Client: The target is the chi subunit of DNA polymerase III from Pseudomonadota: MGVPQVDFYILAGSVDAVRLKFACGIIEQAFLDGRRVLAWTDDAPQLDALDDLLWTFADRSFVPHEKLATDATSEAPVALVAGASPLPAGYDVLVNLGSRSAPADVAIERIVEIVDADDTRRRQGRERFREYRERGWTQQHHNIASET

The starting nanobody, numbered sequentially, is: QVQLQESGGGTVQPGGSLKLSCSAAPEIASSIDYMGWFRQAPGQEREFVAGIIWKRGRTYYADSVKGRFTISRDNAMNAVYLQMNSVKAEDTAVYYCAATARPSGGLYPNYANYWGQGTQVTVSS

Predicted starting complex, target first:
């Protein structure tokens, strides 16, 4: 069994709405590549914001998705969940927008971590990076320049 | 290049009904996995209306249209429909059909998005 590849995307700003819009782009590309995507938030307000944004974040995007309870499955290629484990099975990519680390037993090829300059999210991201390193997971960082 | 063509738009009275259709061009029709309807009123952002997973028929609706609109498909005609019932003034918009299909005929999982040019629905007395 292989270990997941973790990709950290480090955004320059601290506005969560910008972070969520960036996440939508990542989700769309993974979906268009034929991957089943699970997006994970801490709470229902953030999940609702992601749900609405994912329908219309870009002028000609169409990313079929649905919100679902944890450990359920969905027919949609993209599922959105909030809260603590367990996570639904059957996905290729986990997009982590919350504060929690991916479960150690997650059966996922790729984990996308999207952090930004917000002090809390940055600190929590460093903690998750350290935790994944201790698990022996492969990790890469991608610094994303701010848009002016 | 038009790959999706909407039809059925027009003027309808409040409380009335209208049925929109979207036909897929032959070159993408057999590889469609997802279809949906969006709408946009002047000066407003585009809004999701309804969607369908082609293979299994699972449907999704925006809260603003639940119970009033129904999305359906016709596999023989390679078409999707939007039945609009109990229409309201706020349903006035240009309605766009969207689809996601595998242009390689399903042998490779990459998808592409397709959009129609839109059809106007006007709700007025």
């Amino acid at each position: 069994m292989g270990v997941p590849q973790v990709d950290f995307y480090i955004l320059a700003g601290s506005v969560d709405a910008v972070r969520l819009k960036f996440a939508c782009g990542i989700i769309e590309q993974a979906f268009l590549d034929g991957r089943r995507v699970l997006a994970w938030t801490d709470d229902a307000p953030q999940l609702d914001a992601l749900d609405d944004l994912l329908w219309t974040f870009a002028d000609r995007s169409f990313v079929p998705h649905e919100k679902l309870a944890t450990d359920a499955t969905s027919e949609a290629p993209v599922a959105l969940v909030a809260g603590a484990s367990p996570l639904p099975a059957g996905y290729d990519v986990l997009v982590n927008l919350g504060s929690r680390s991916a479960p150690a037993d997650v059966a996922i090829e790729r984990i996308v971590e999207i952090v930004d300059a917000d002090d809390t999210r940055r600190r929590q991201g460093r903690e998750r990076f350290r935790e994944y390193r201790e698990r022996g997971w492969t990790q890469q960082h991608h610094n994303i320049a701010s848009e002016t | 290049q038009v790959q999706l063509q909407e039809s059925g738009g027009g003027t309808v009275q409040p409380g009335g009904s209208l049925k929109l259709s979207c036909s897929a061009a032959p070159e993408i029709a057999s590889s469609i996995d997802y279809m949906g309807w969006f709408r946009q009123a002047p000066g407003q952002e585009r809004e999701f209306v309804a969607g369908i997973i082609w293979k299994r028929g699972r449907t999704y609706y925006a809260d603003s249209v639940k119970g009033r609109f129904t999305i359906s498909r016709d596999n023989a005609m390679n078409a999707v429909y939007l039945q609009m019932n109990s229409v309201k003034a706020e349903d006035t918009a240009v309605y766009y059909c969207a689809a996601t299909a595998r242009p390689s005929g399903g042998l490779y999982p990459n998808y592409a998005n397709y959009w129609g040019q839109g059809t106007q629905v006007t709700v007025s007395s």

Consultant: All structures and binding changes here are computed predictions, not observations.

Client: Would the nanobody bind better or worse after isoleucine 53 to glycine, serine 104 to leucine, proline 109 to alanine and asparagine 110 to serine?

Consultant: Much worse, by prediction. Glycine loses Ile53's contacts with target Glu75 and Ala76, and alanine loses Pro109's with target Gly34. Positions 104 and 110 contribute little either way, so the lost packing is the likelier cause. The starting design remains our template.

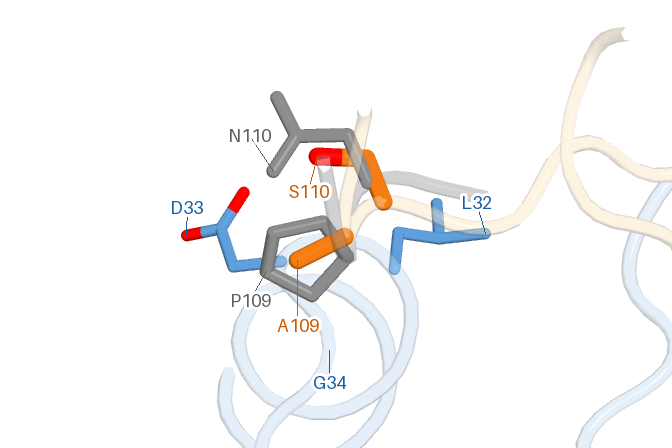
Proline 109 to alanine and asparagine 110 to serine, with old side chains gray, new ones orange, and target Leu32, Asp33 and Gly34 blue. In every panel, a dashed line is a polar contact in that particular model; the text follows the consensus of the predictions, so the two can differ.

Client: Are alanine 99 to leucine and asparagine 110 to aspartate harmful or helpful?

Consultant: Very harmful, the prediction says, and the mutant cannot be placed reliably. Ala99 only grazes target Phe62, and Asn110 target Leu32 and Asp33. Leucine may crowd the CDR3 loop, or the new aspartate may repel target Asp33.

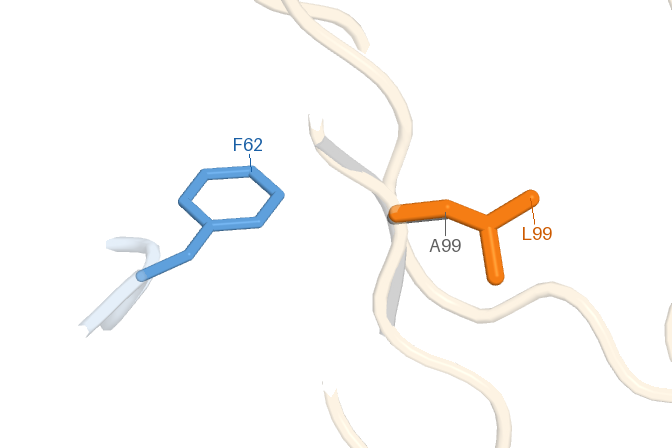
Alanine 99 to leucine, overlaid on the template's pose, with target Phe62.

Client: Claim: proline 109 to aspartate with asparagine 113 to leucine makes a better binder. Agree?

Consultant: Disagree; it is predicted to bind far worse. Leu113 still touches target Phe62, but its nonpolar side chain cannot replace asparagine's hydrogen bond to that backbone. Asp109 also retains little of proline's contact with target Gly34.

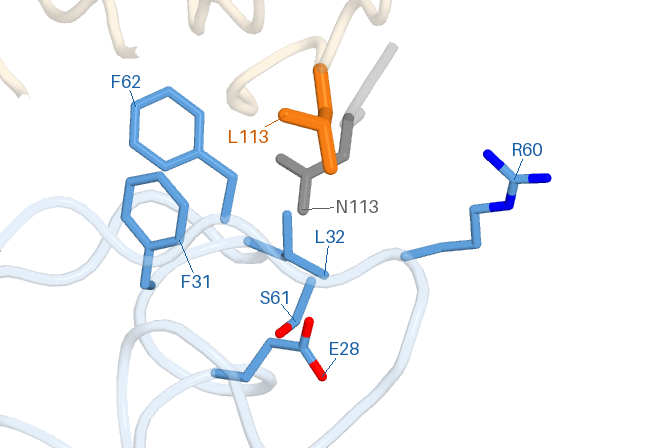
Asparagine 113 to leucine, with target Glu28, Arg60, Ser61 and Phe62.

Client: Would tyrosine 34 to phenylalanine, lysine 55 to serine, tyrosine 60 to asparagine and asparagine 113 to tyrosine count as affinity maturation?

Consultant: Yes, predicted affinity rises, and this mutant becomes the template. Tyr113 keeps the hydrogen bond to the target's Phe62 backbone, adds one to Glu28, and lies against Leu32 and Ser61. A ring with a polar tip seems well suited to that mixed surface. In CDR1, the binder's Phe34 trades target Phe31 and Pro77 for Trp55. Its Ser55 hardly engages, and its Asn60 gives up a hydrogen bond to target Glu66. Tyr113 is the likeliest contributor, though it is not isolated.

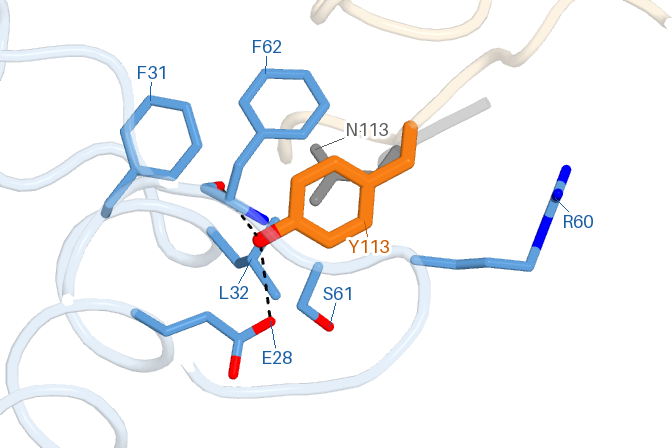
Asparagine 113 to tyrosine, with target Glu28, Leu32, Ser61 and Phe62.

Client: What is the expected outcome of alanine 99 to valine and tyrosine 113 to lysine?

Consultant: Likely impaired relative to the template. Lys113 forms a salt bridge with target Glu28 but loses the ring's contacts with Leu32 and Ser61, while Val99 stays marginal. Charge pairing apparently does not make up for aromatic packing.

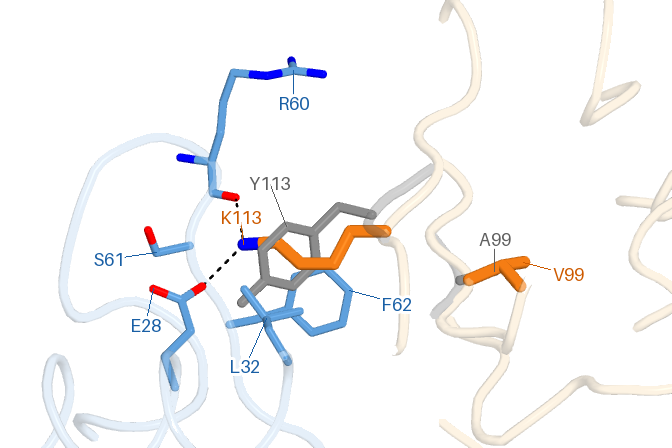
Tyrosine 113 to lysine and alanine 99 to valine, with target Glu28, Leu32 and Phe62.

Client: Rank aspartate 33 to glutamate, phenylalanine 34 to tyrosine, threonine 100 to valine and asparagine 110 to glutamate against the template.

Consultant: The template is predicted to bind far more strongly. Glu33 lets go of target Pro77, and Tyr34 loses target Trp55 and Phe62, keeping only Pro64. Val100 preserves threonine's contacts and Glu110 stays peripheral, so the weakened CDR1 grip may be responsible.

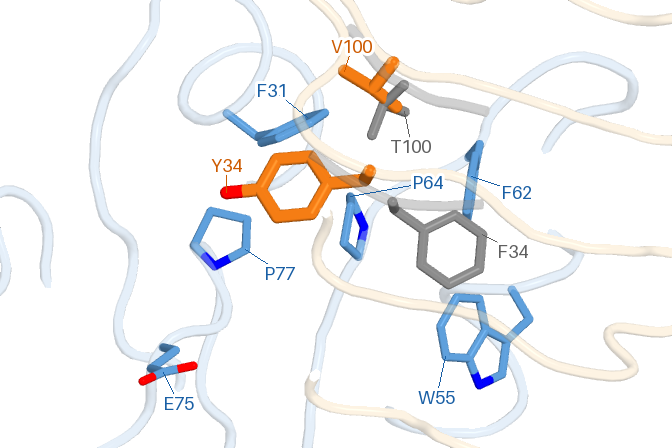
Phenylalanine 34 to tyrosine and threonine 100 to valine, with target Phe31, Trp55, Phe62 and Pro64.

Client: Better or worse after phenylalanine 34 to methionine, alanine 99 to valine, threonine 100 to valine and tyrosine 111 to asparagine?

Consultant: Far worse, as modelled. Met34 keeps the ring's contacts and adds target Val63, but Val100 loses target Phe31. Asn111 abandons tyrosine's hold on target Phe31, Leu32 and Gly34, including a backbone hydrogen bond. The nanobody also shifts, bringing its Glu45 near target Asp59, a possible repulsion.

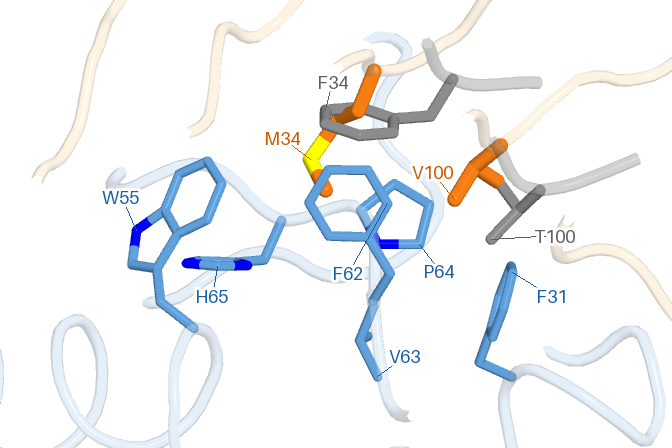
Phenylalanine 34 to methionine and threonine 100 to valine, with target Phe31, Trp55, Phe62 and Val63.

Client: Do phenylalanine 34 to arginine, arginine 56 to phenylalanine, threonine 100 to asparagine and tyrosine 111 to arginine help or harm?

Consultant: They are predicted to do great harm, leaving no trustworthy docking. Arginines replace rings that meet nonpolar target residues such as Phe62 and Phe31, where burying charge is probably costly. Phe56 also cannot make arginine's salt bridge with target Glu75.

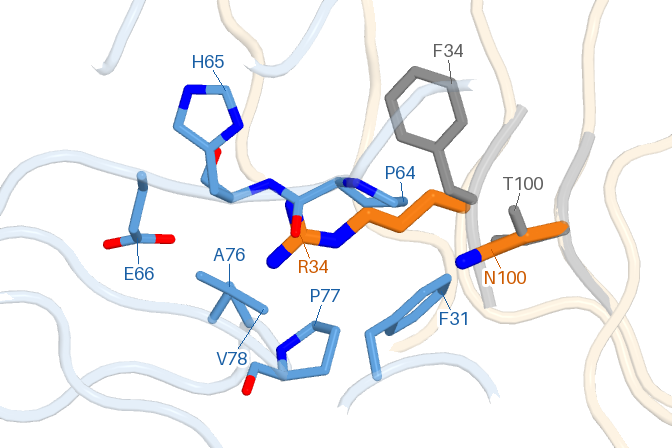
Phenylalanine 34 to arginine and threonine 100 to asparagine, overlaid on the template's pose, with target Phe31 and Pro64.

Client: Suppose isoleucine 53 to glutamine, arginine 58 to proline, asparagine 60 to aspartate and asparagine 110 to leucine beat the template. Do you agree?

Consultant: No; predicted binding is much worse, and the pose is uncertain. Proline removes Arg58's salt bridge with target Glu66 and may distort the strand. Asp60 adds negative charge near that acidic region, and Gln53 puts a polar group where isoleucine meets target Ala76.

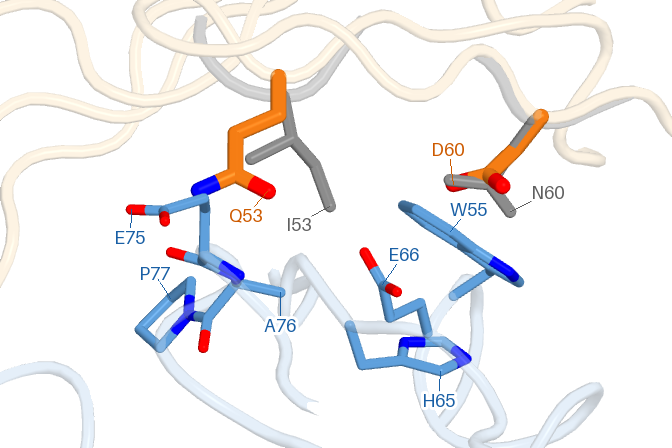
Isoleucine 53 to glutamine and asparagine 60 to aspartate, overlaid on the template's pose, with target His65, Glu66 and Ala76.

Client: Would aspartate 33 to isoleucine, arginine 58 to asparagine, alanine 98 to asparagine and asparagine 110 to tryptophan mature affinity?

Consultant: No, computed affinity erodes sharply, with no dependable pose. Asn58 lacks the charge to pair with target Glu66, and Asn98 is larger and more polar than the alanine lying against target Phe62. Either could matter, as could the other substitutions.

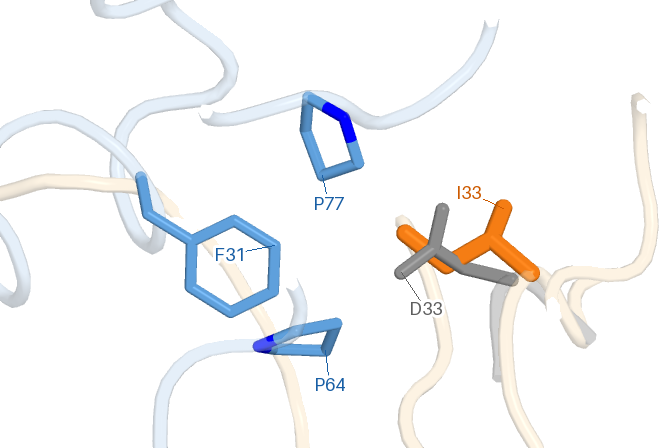
Aspartate 33 to isoleucine, overlaid on the template's pose, with target Phe31, Pro64 and Pro77.

Client: What should we expect from isoleucine 53 to leucine and tyrosine 108 to serine?

Consultant: Likely improved binding, so both enter the template. Leu53 keeps target Ala76 and also reaches Pro64, perhaps because its branch sits farther from the backbone. The binder's Arg46 gains contact with target Arg60. Position 108 has no lasting contact before or after, so any effect there is presumably indirect.

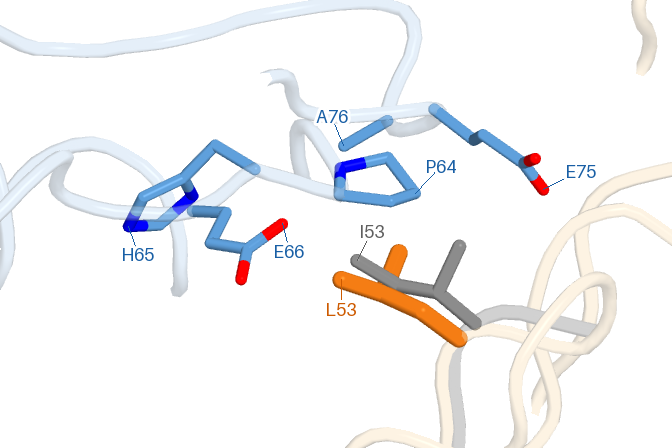
Isoleucine 53 to leucine, with target Pro64, Glu75 and Ala76.

Client: Which binds more strongly, the template or aspartate 33 to tryptophan with threonine 100 to asparagine?

Consultant: The template, by a wide predicted margin. Trp33 adds target Pro64 and Ala76 to aspartate's Pro77 contact, and Asn100 keeps threonine's neighbors. Leu53 loses target Pro64 and Tyr111 its packing against target Leu32, but other contacts appear, so the contacts do not explain so large a drop.

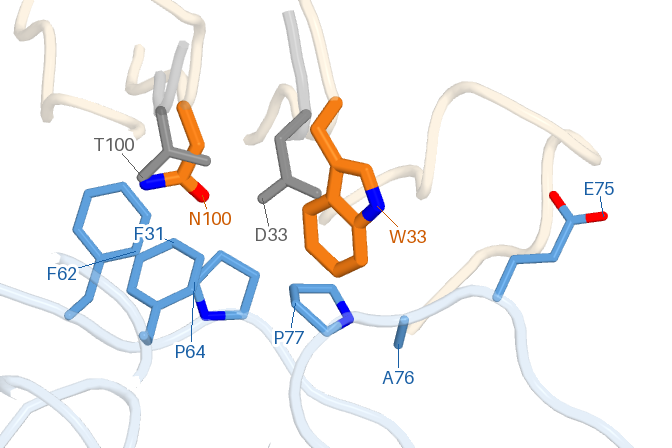
Threonine 100 to asparagine and aspartate 33 to tryptophan, with target Phe31, Pro64, Ala76 and Pro77.

Client: Is binding better or worse after asparagine 60 to valine, threonine 100 to valine, tyrosine 111 to isoleucine and tyrosine 113 to lysine?

Consultant: Considerably worse, in the model. Lys113 again pairs with target Glu28 while losing Leu32 and Ser61. Ile111 drops the backbone hydrogen bond to target Leu32, and Val60 only brushes target Trp55, which asparagine contacts in this template. Val100 keeps its neighbors. The losses plausibly add up.

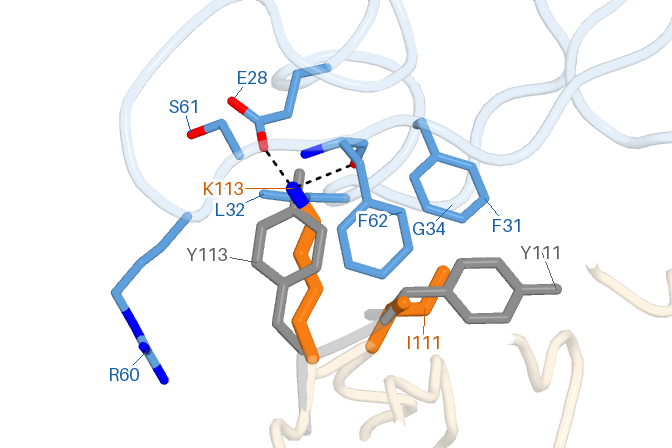
Tyrosine 113 to lysine and tyrosine 111 to isoleucine, with target Glu28, Phe31, Leu32 and Phe62.

Client: Harmful or helpful: aspartate 33 to valine, phenylalanine 34 to leucine, asparagine 60 to phenylalanine and tyrosine 111 to serine?

Consultant: Helpful, by prediction, and all are carried forward. The nanobody settles differently. Its Val33 moves from target Pro77 to Pro64, and its Leu34 keeps target Phe62 and Pro64 while releasing Trp55. Its Phe60 spans target Trp55 and Glu66, and its Arg56 gains a backbone hydrogen bond to target Glu75. Ser111 gives up all of tyrosine's contacts, so that ring is dispensable in this arrangement. Better nonpolar packing across CDR1 and CDR2 may compensate.

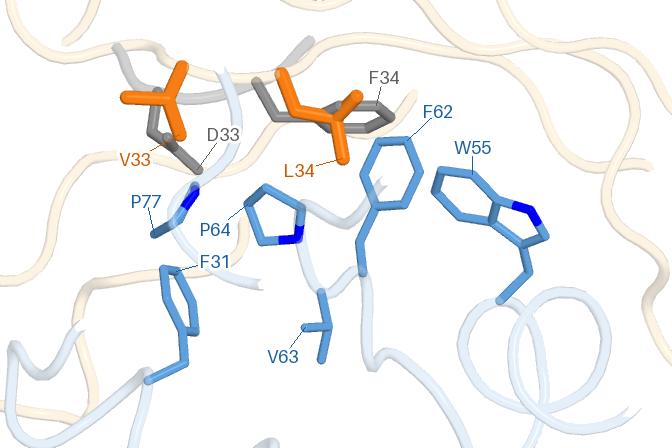
Phenylalanine 34 to leucine and aspartate 33 to valine, with target Trp55, Phe62, Pro64 and Pro77.

Client: Claim: glycine 106 to histidine with alanine 112 to isoleucine improves on the template. Agree?

Consultant: Disagree; predicted binding is about equal, so the template stays. Ile112 turns alanine's faint touch into packing against target Phe31 and Leu32. However, His106 loses a slight contact with target Asp33, and the binder's Phe48 leaves target Phe62. These effects may cancel.

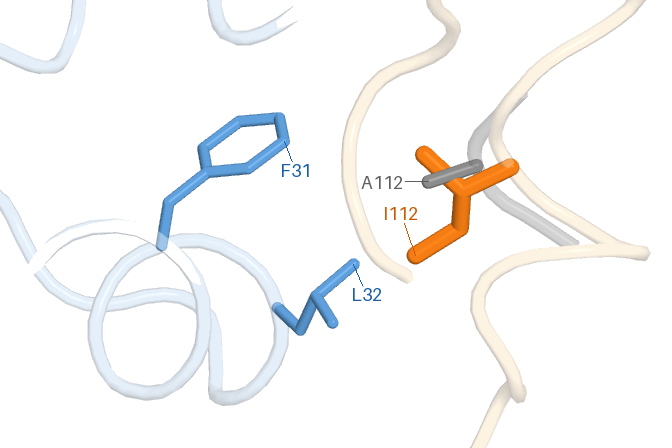
Alanine 112 to isoleucine, with target Phe31 and Leu32.

Client: Are leucine 34 to isoleucine and threonine 100 to methionine affinity-maturing?

Consultant: No, expected affinity falls steeply. Ile34 adds target Trp55, but Met100 keeps only target Phe31, losing Pro64 and the hydrogen bond that threonine now makes to the Phe62 backbone. The binder's Arg56 and Arg58 also lose hydrogen bonds. Threonine's small size and hydroxyl probably suit this spot.

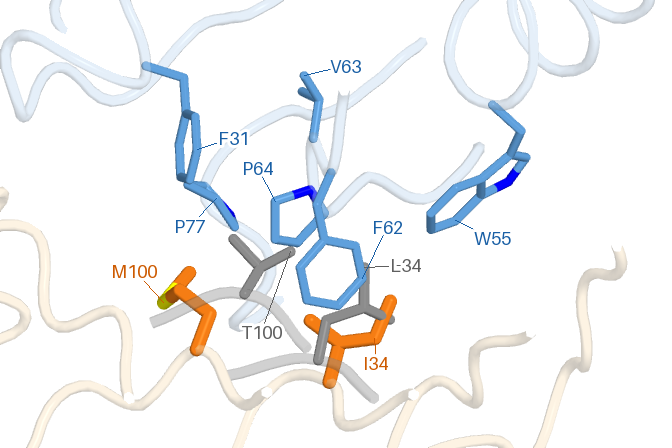
Leucine 34 to isoleucine and threonine 100 to methionine, with target Phe31, Trp55, Phe62 and Pro64.

Client: What is the outlook for leucine 34 to phenylalanine, glycine 36 to valine, phenylalanine 60 to leucine and proline 103 to arginine?

Consultant: Likely weaker than the template. Phe34 reaches target Trp55, Val36 meets target Phe62, and Leu60 keeps its neighbors. But Arg103 forfeits proline's contacts with target Phe31 and Leu32, and the pose moves, separating Val33 from target Pro64 and Leu53 from target Glu75. Added bulk near target Phe62 may force that movement.

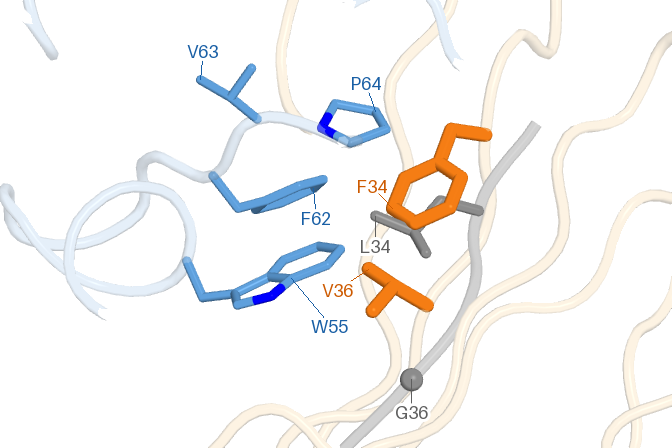
Leucine 34 to phenylalanine and glycine 36 to valine, with target Trp55, Phe62 and Pro64.

Client: Which design is best overall?

Consultant: The one carrying Val33, Leu34, Leu53, Ser55, Phe60, Ser108, Ser111 and Tyr113. It has a confidently modelled interface and is predicted to bind far better than the start: QVQLQESGGGTVQPGGSLKLSCSAAPEIASSIVLMGWFRQAPGQEREFVAGILWSRGRTFYADSVKGRFTISRDNAMNAVYLQMNSVKAEDTAVYYCAATARPSGGLSPNSAYYWGQGTQVTVSS

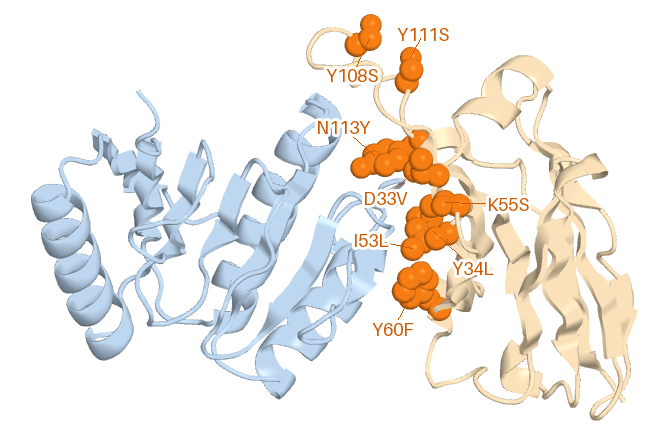
The final complex, with the target pale blue, the binder pale orange and the changed side chains as orange spheres.

Client: What does this target want from a binder?

Consultant: The predictions favor nonpolar cover over the target's Phe31, Leu32, Trp55, Phe62 and Pro64. The binder supplies it through Val33, Leu34, Phe60, Ala98 and Pro103, plus framework Phe38 and Phe48, while Leu53 covers target Ala76.

They also favor well-placed polar groups: tyrosine at 113 for target Glu28, threonine at 100 for the target's Phe62 backbone, and arginines at 56 and 58 beside target Glu75 and Glu66. Framework Trp115 hydrogen-bonds to the target's Arg60 backbone.

They argue against charge at binder positions 34 and 103, lysine or leucine at 113, glycine or glutamine at 53, and replacing Thr100 or Arg58. Since every mutant combines substitutions, these preferences remain inferences, and extra contacts alone do not guarantee better predicted binding.